Q: A methionine sits on one of the target's helices, in the middle of the site, between a tyrosine and a proline. The target is antibiotic biosynthesis monooxygenase from Epibacterium ulvae, and its partner is an 89-residue minibinder.

Target: MTSAPDIRIFLTGYIDIPETLYATVMAALPTHVALTRAERGCLTFEVSEDNAVSGRLRVFEIFKDQTAFDAHQLRTQQSQWYQITREIPRHFQTAVGHPPETR

Starting binder: SESEAERRFRELEERLYEIFDAEDREALERFLEKVREALERKRRGELTVEEVRRLFRELMRLQNKLPHPEYAEFFAEVYAFIAVLLMDK

Predicted complex (target, then binder):
């Protein structure tokens, strides 16, 4: 039996939530987290607020393959989460088989 | 008589005991006590934005540790409750 290459998609990054949107974004966050975790190909979806930068929401995501990641992106683009956060720049990086090393 | 915020908070406490295993429950009990204290501080005009942000940070950590689907609705209710504390009223 031979080992297969690791084809998981890793995403890390952050968004900086403007003060005026903070309450609205935080109220929408748990639904986005729950729906993402319910996706068949989602292996990990974690969010945290940066200890050093106020308003910075960090994310760490793992999907089983590119197809799962693409499906997640499509669902997200059609979600209330996207509508609430569409004006907020994303500082995201992806990698295959391992977490991204830099921003 | 009981305010709407107080009623909703008691409902969260009741749901905690209905949904969570005893081991998972303890951390959330301690967290909900902090939320109760924040509600009291808001009534006195003493709650700050930074205190609410600290509550969200702790809640996010708890949610990351407790990813079970049956807990998702409870977390959504707690996030919504805390978000109201941040709004001008």
């Amino acid at each position: 039996m031979t080992s297969a290459p690791d084809i998981r998609i890793f995403l890390t990054g952050y968004i900086d939530i403007p003060e005026t949107l903070y309450a609205t974004v935080m109220a929408a966050l748990p639904t986005h987290v729950a729906l993402t975790r319910a996706e068949r190909g989602c292996l990990t979806f974690e969010v945290s607020e940066d200890n050093a930068v106020s308003g910075r929401l960090r994310v760490f995501e793992i999907f089983k393959d590119q197809t799962a990641f693409d499906a997640h992106q499509l669902r997200t683009q059609q979600s209330q989460w996207y509508q609430i956060t569409r004006e907020i720049p994303r500082h995201f990086q992806t990698a295959v088989g391992h977490p991204p090393e830099t921003r | 008589s009981e305010s709407e915020a107080e009623r909703r908070f008691r409902e969260l406490e009741e749901r905690l005991y209905e949904i969570f295993d005893a081991e998972d429950r303890e951390a959330l009990e301690r967290f909900l006590e902090k939320v109760r204290e924040a509600l009291e501080r808001k009534r006195r005009g003493e709650l700050t934005v930074e205190e609410v942000r600290r509550l969200f940070r702790e809640l996010m950590r708890l949610q990351n540790k407790l990813p079970h689907p049956e807990y998702a609705e409870f977390f959504a209710e707690v996030y919504a409750f805390i978000a109201v504390l941040l709004m001008d009223k």

How does the binder meet that methionine?

A: All the complexes here are computer models, so structures and outcomes alike are predicted, not measured. The target's Met26 is covered by Phe56 and Met60 from the binder's third helix and Tyr79 from its fourth. The third helix also lies against a target strand, from Glu46 to Glu49.

Q: With the starting binder as the running best, what does arginine in place of its Tyr79 do?

A: Predicted affinity falls sharply. Tyr79 rests on the target's Met26 and Pro30, and the mutant has no reliable placement. A flexible, charged side chain is probably a poor substitute for a ring on that nonpolar surface.

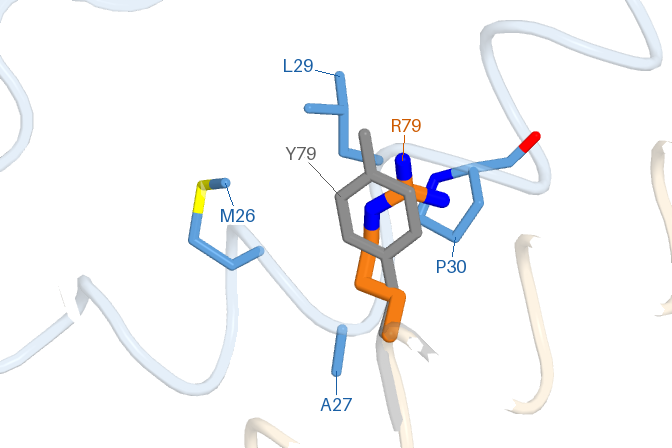
Arginine (orange) in place of Tyr79 (gray), overlaid on the earlier pose, with target Met26, Leu29 and Pro30 in blue. Dashes in these pictures mark polar contacts in a single prediction; a bond that most other predictions lack is treated as absent in the text.

Q: And glutamate in place of Tyr79, with glycine in place of Ala76?

A: This is a much poorer predicted binder, with an uncertain pose. Both original residues touch the target's Pro30. Glutamate brings charge to that patch and glycine tends to loosen helices, so either could be responsible.

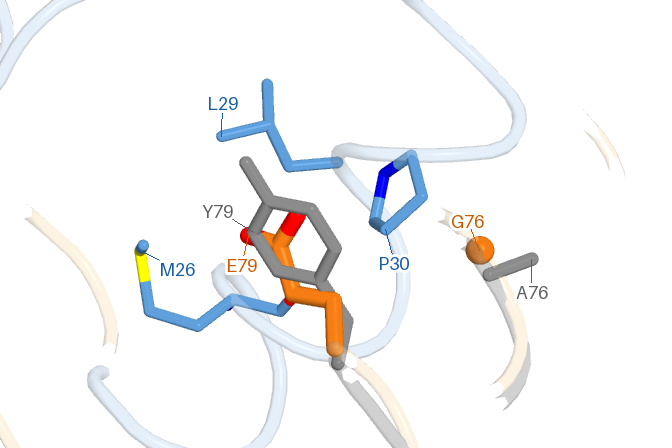
Glutamate and glycine in place of Tyr79 and Ala76, near target Met26, Leu29 and Pro30.

Q: What about glutamate in place of Phe56, glutamine in place of Asn64 and isoleucine in place of Pro67?

A: Computed binding goes far down, and no dependable complex emerges. Phe56 covers the target's Tyr22 and Met26, while Asn64 hydrogen-bonds to its Arg37 and the backbone of its Val47. The mutations may spoil both the packing and the bond geometry, but their effects cannot be separated.

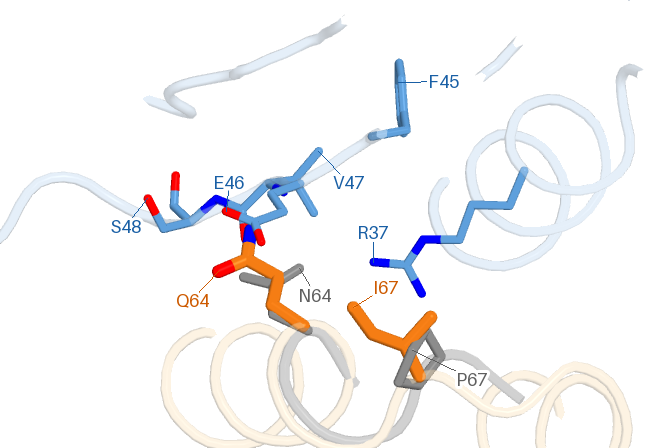
Glutamine and isoleucine in place of Asn64 and Pro67, overlaid on the earlier pose beside target Arg37, Glu46 and Val47.

Q: Tyrosine in place of Phe56, asparagine in place of Met60 and tyrosine in place of Arg61?

A: Together they are predicted to be very harmful, leaving the pose unresolved. Met60 nestles among the target's Met26, Leu29, Leu57 and strand residues Val47 to Glu49, a hollow that short, polar asparagine probably fills badly. The added hydroxyl at position 56 may also cost something, while Arg61 has no steady contact to lose.

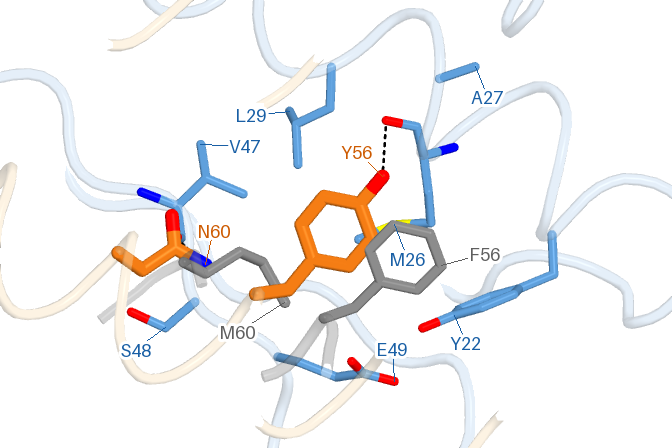
Asparagine and tyrosine in place of Met60 and Phe56, with target Tyr22, Met26, Leu29 and Val47.

Q: How does arginine in place of Met87 fare?

A: It is predicted to be harmless, with no clear gain, so the running best stays. Met87 leans on the target's Ala23, whereas arginine finds no lasting partner. That contact seems to contribute little.

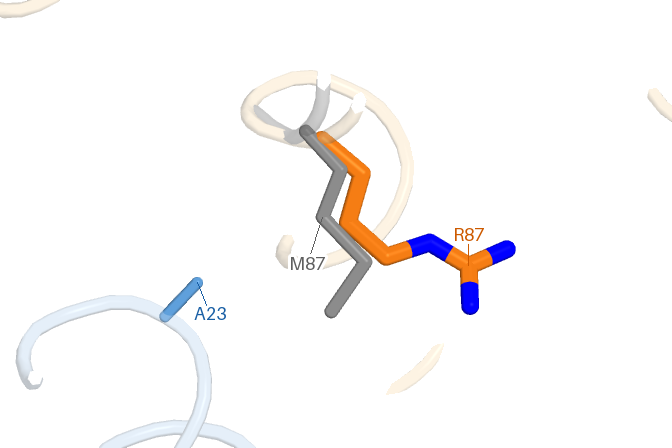
Arginine in place of Met87, beside target Ala23.

Q: And leucine in place of Arg53?

A: Predicted affinity falls steeply. Arg53 lies against the target's Tyr22 and hydrogen-bonds to its Ser54. The mutant cannot be placed with confidence, but leucine lacks arginine's reach and polar tip, which may explain the loss.

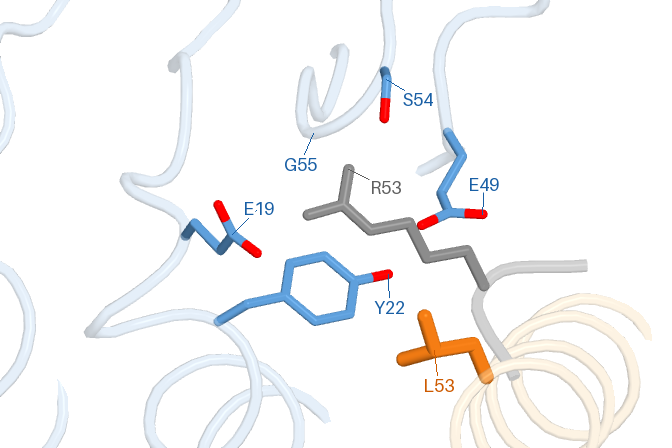
Leucine in place of Arg53, near target Tyr22, Glu49 and Ser54.

Q: What of glutamate in place of Met60, leucine in place of Ala76 and isoleucine in place of Leu86?

A: The mutant is a far poorer predicted binder, without a settled pose. Putting charge into the hollow that Met60 fills is a plausible cause. However, Ala76 touches the target's Pro30 and Leu86 its Tyr22 and Ala23, so those mutations may contribute.

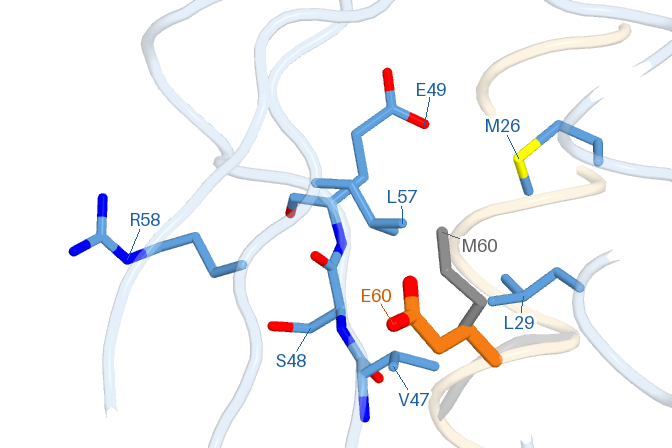
Glutamate in place of Met60, overlaid on the earlier pose among target Met26, Leu29, Val47 and Leu57.

Q: Tyrosine in place of Arg53, together with asparagine in place of Met60?

A: Computed binding goes down a long way, and the new contacts are uncertain. The pair presumably gives up both arginine's bond to the target's Ser54 and methionine's nonpolar packing.

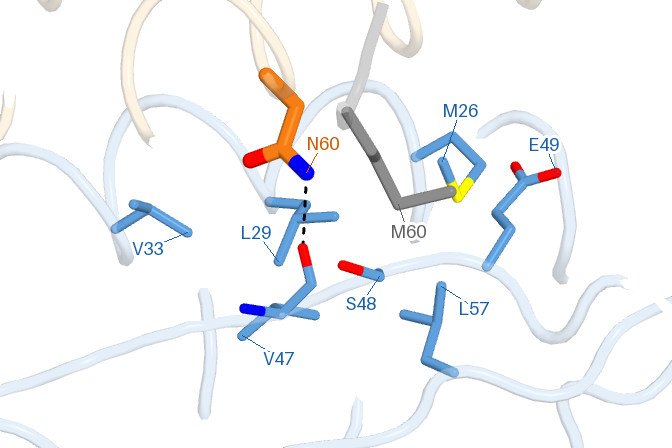
Asparagine in place of Met60, with target Met26, Leu29, Val47 and Leu57.

Q: What happens with tyrosine in place of Arg57, proline in place of Met60 and alanine in place of Leu86?

A: Predicted affinity falls heavily, with no trustworthy pose. Proline may distort the third helix, and alanine offers less to the target's Tyr22 and Ala23. Arg57's contact with the target's Glu49 is also at stake.

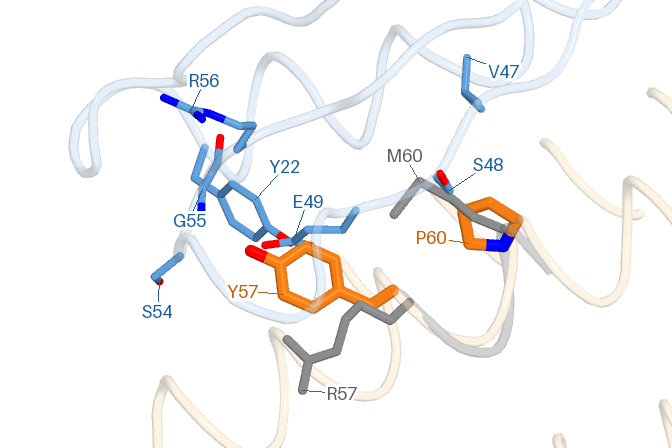
Proline and tyrosine in place of Met60 and Arg57, overlaid on the earlier pose near target Val47, Ser48 and Glu49.

Q: And lysine in place of both Arg57 and Ala72?

A: That is a poorer predicted binder, and its placement is doubtful. Arg57 rests on the target's Glu49, and Ala72 only grazes its Ala34. Since lysine keeps the charge at position 57, these contacts offer no clear explanation.

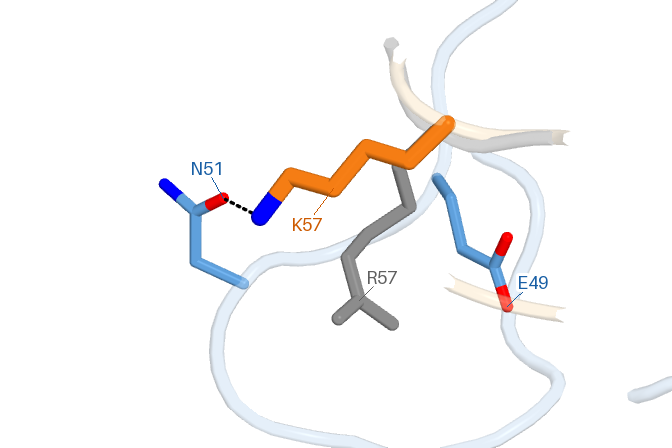
Lysine in place of Arg57, beside target Glu49 and Asn51.

Q: What does lysine in place of Pro67 do?

A: Predicted affinity rises sharply, and this mutant becomes the running best. Proline, in a binder loop, merely brushes the target's Arg37. Lysine lies along that arginine and forms a salt bridge with the target's Glu46, so its length and charge both seem useful. Elsewhere, binder Gln63 gains contact with target Pro30, and binder Ala83 with target Ala23.

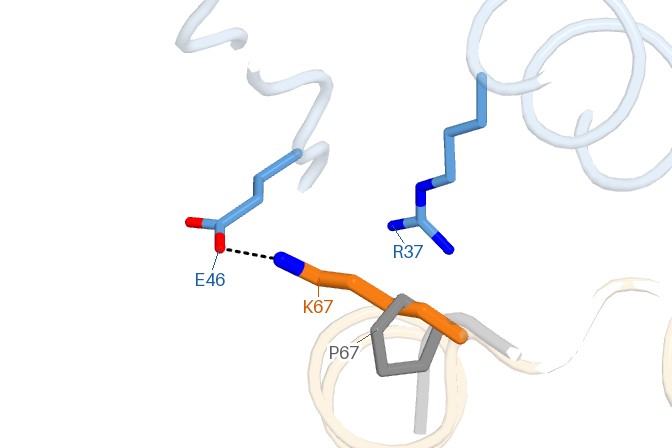
Lysine in place of Pro67, with target Arg37 and Glu46.

Q: Keeping Lys67, what about phenylalanine in place of Tyr79 and arginine in place of Lys89?

A: Computed binding goes up, and both join the running best. Phe79 keeps the target's Met26 and Pro30 and adds its Leu29, suggesting that a ring without a hydroxyl suits this nonpolar patch. Neither residue at position 89 holds a target contact, though the pair's effects are not isolated. Binder Lys67 now also sits close to the like charge of target Arg37.

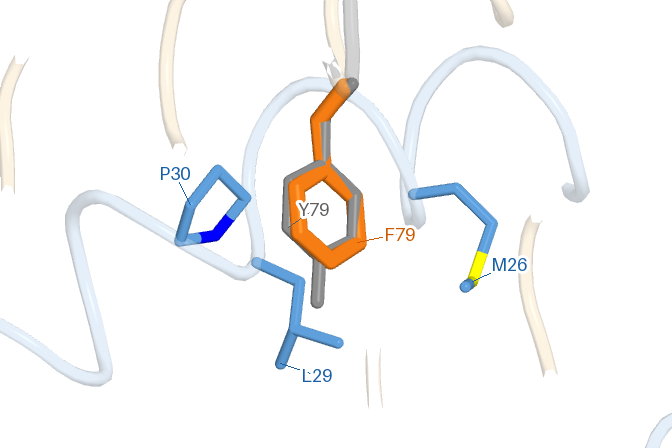
Phenylalanine in place of Tyr79, with target Met26, Leu29 and Pro30.

Q: And glutamine in place of Arg57?

A: Predicted affinity is about level, so the running best keeps arginine. In this design Arg57 only skims the target's Glu49, and glutamine settles against it. A positive charge here appears dispensable.

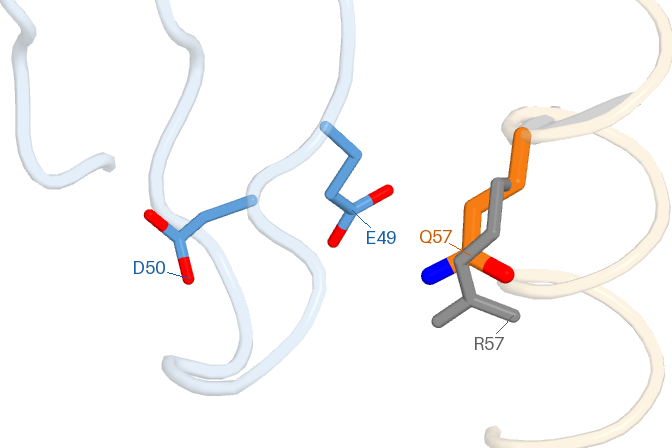
Glutamine in place of Arg57, near target Glu49 and Asp50.

Q: How about arginine in place of Gln63?

A: It is predicted to be very harmful. Gln63 fits against the target's Pro30 and Val33 and makes a backbone hydrogen bond with its Arg37. No convincing pose is found for the mutant, perhaps because a larger, positive side chain crowds this spot or repels the target's arginine.

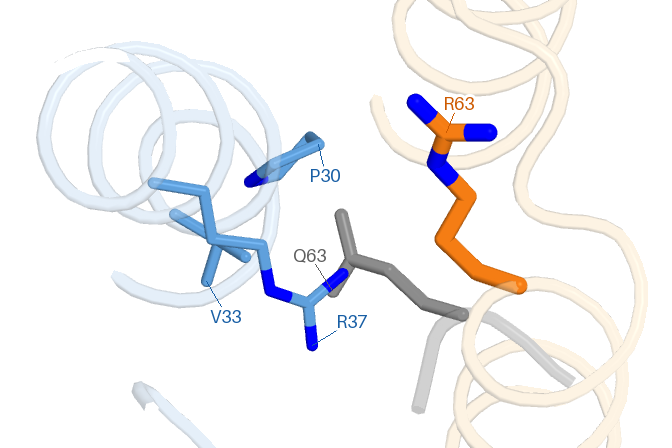
Arginine in place of Gln63, with target Pro30, Val33 and Arg37.

Q: Isoleucine in place of Ala76, histidine in place of Glu77 and arginine in place of Met87?

A: This is a better predicted binder, and all three pass into the running best. Ile76 reaches the target's Thr31 as well as Pro30. Arg87 keeps methionine's contact with target Ala23 and adds a hydrogen bond to target Thr24. Position 77 has no steady contact either way, and binder Gln63 loses target Pro30. The added packing and bond may explain the gain, but Arg87 alone makes little difference in the starting binder, and no single mutation can take the credit.

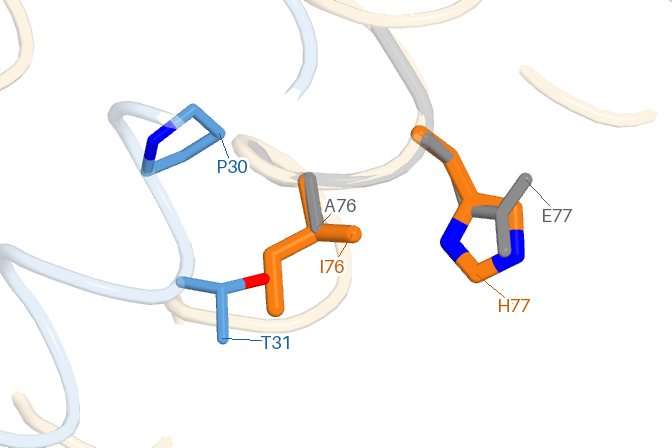
Isoleucine and histidine in place of Ala76 and Glu77, near target Pro30 and Thr31.

Q: From there, what about tyrosine in place of both Arg53 and Phe56, with glutamine in place of Phe79?

A: Computed binding goes down steeply, and the pose becomes unreliable. In the running best, Arg53 forms a salt bridge with the target's Glu49, and both phenylalanines press on its Met26. Losing the charge while making that cover more polar is a likely explanation.

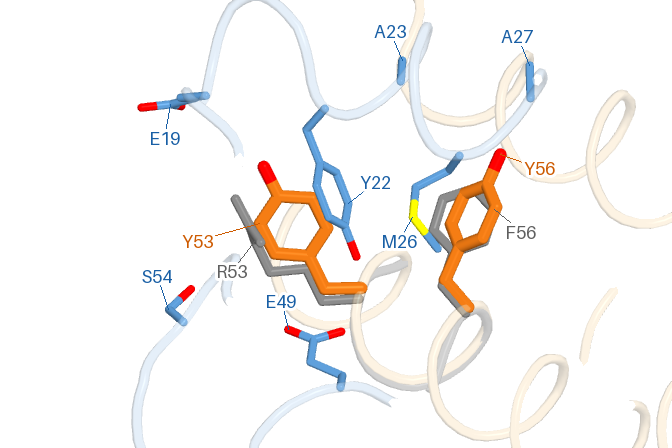
Tyrosines in place of Arg53 and Phe56, overlaid on the earlier pose with target Tyr22, Met26 and Glu49.

Q: What does glutamine in place of Met60 do?

A: Predicted affinity falls, so methionine stays. Glutamine still touches the target's Met26, Leu29 and Ser48 and hydrogen-bonds to the backbone of its Glu49, but loses its Val47 and Leu57. Binder Asn64 gains a bond to target Ser48, while binder Phe79 loses target Leu29. The new hydrogen bonds apparently do not repay the lost nonpolar packing.

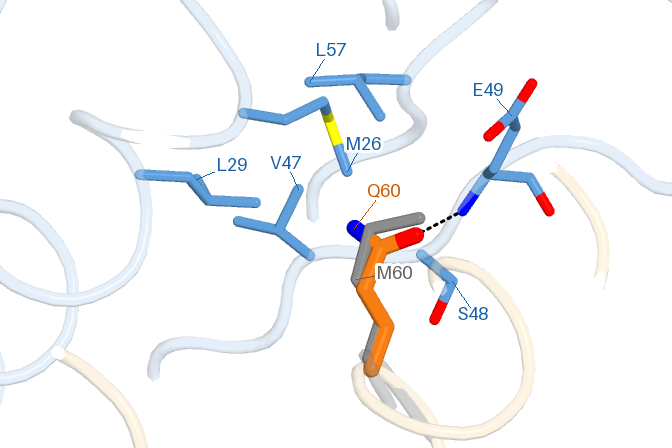
Glutamine in place of Met60, among target Met26, Leu29, Val47, Glu49 and Leu57.

Q: And arginine in place of both Met60 and Ile76?

A: The mutant is a much poorer predicted binder, with no well-defined complex. Met60 fills the hollow and Ile76 covers the target's Pro30 and Thr31. Bulky, charged side chains probably fit poorly at one or both sites.

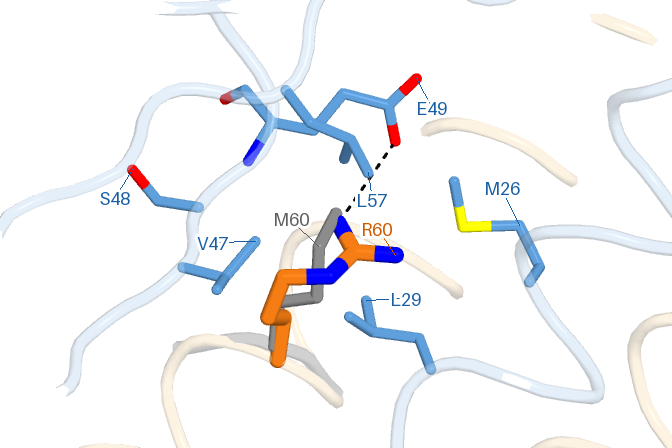
Arginine in place of Met60, with target Met26, Leu29, Val47 and Leu57.

Q: What about asparagine in place of Arg57?

A: Computed binding is essentially unchanged, and the running best stands. Asparagine keeps the contact with the target's Glu49 and adds a hydrogen bond to it, while binder Ala83 loses target Ala27. An extra hydrogen bond need not bring a gain, possibly because water competes for the same groups.

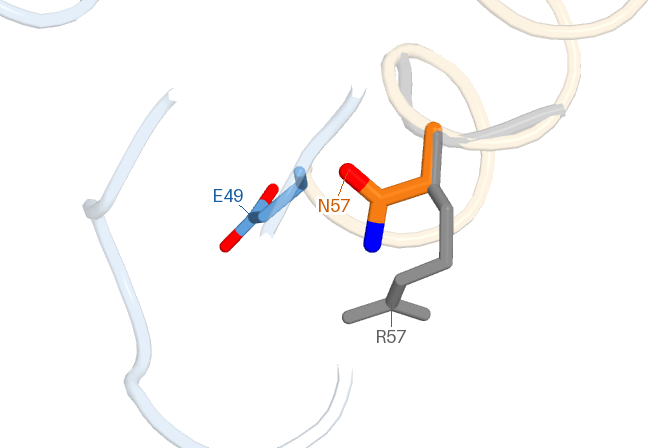
Asparagine in place of Arg57, beside target Glu49.

Q: Which design comes out best overall?

A: The one carrying Lys67, Ile76, His77, Phe79, Arg87 and Arg89. It is a far better predicted binder than the start, and its interface is modelled with confidence.

Final binder: SESEAERRFRELEERLYEIFDAEDREALERFLEKVREALERKRRGELTVEEVRRLFRELMRLQNKLKHPEYAEFFIHVFAFIAVLLRDR

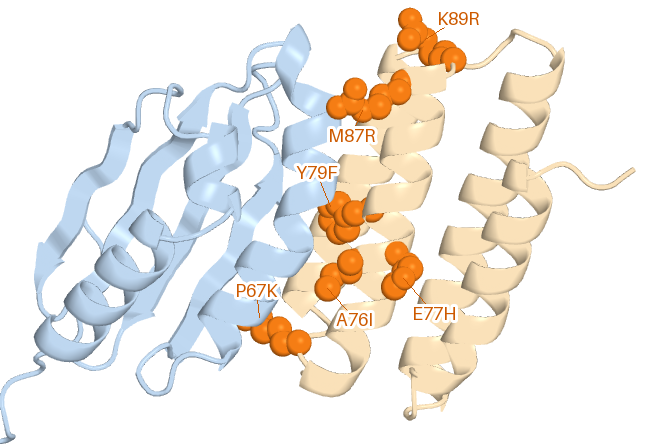
The whole final complex, with the target pale blue, the binder pale orange and side chains that differ from the start as orange spheres.

Q: So what does this target want from a binder?

A: The predictions favor a nonpolar core around the target's Met26: methionine at binder position 60, reaching between helix and strand, and phenylalanines at 56 and 79. Binder Ile76, Ala83 and Leu86 extend that packing along the target helix, though their individual worth, like that of Phe56, is not isolated.

Around the core, they favor long, positive side chains near the target's glutamates, with binder Lys67 at Glu46 and binder Arg53 at Glu49. The best design also keeps its Gln63 against target Val33 and its Asn64 bonded to the strand's backbone. Binder position 57 accepts arginine, glutamine or asparagine, and 87 accepts methionine or arginine.

They disfavor polar or charged replacements in the core, leucine at 53 and arginine at 63. Glycine and proline in the contacting helices also look risky, although they appear only alongside other mutations.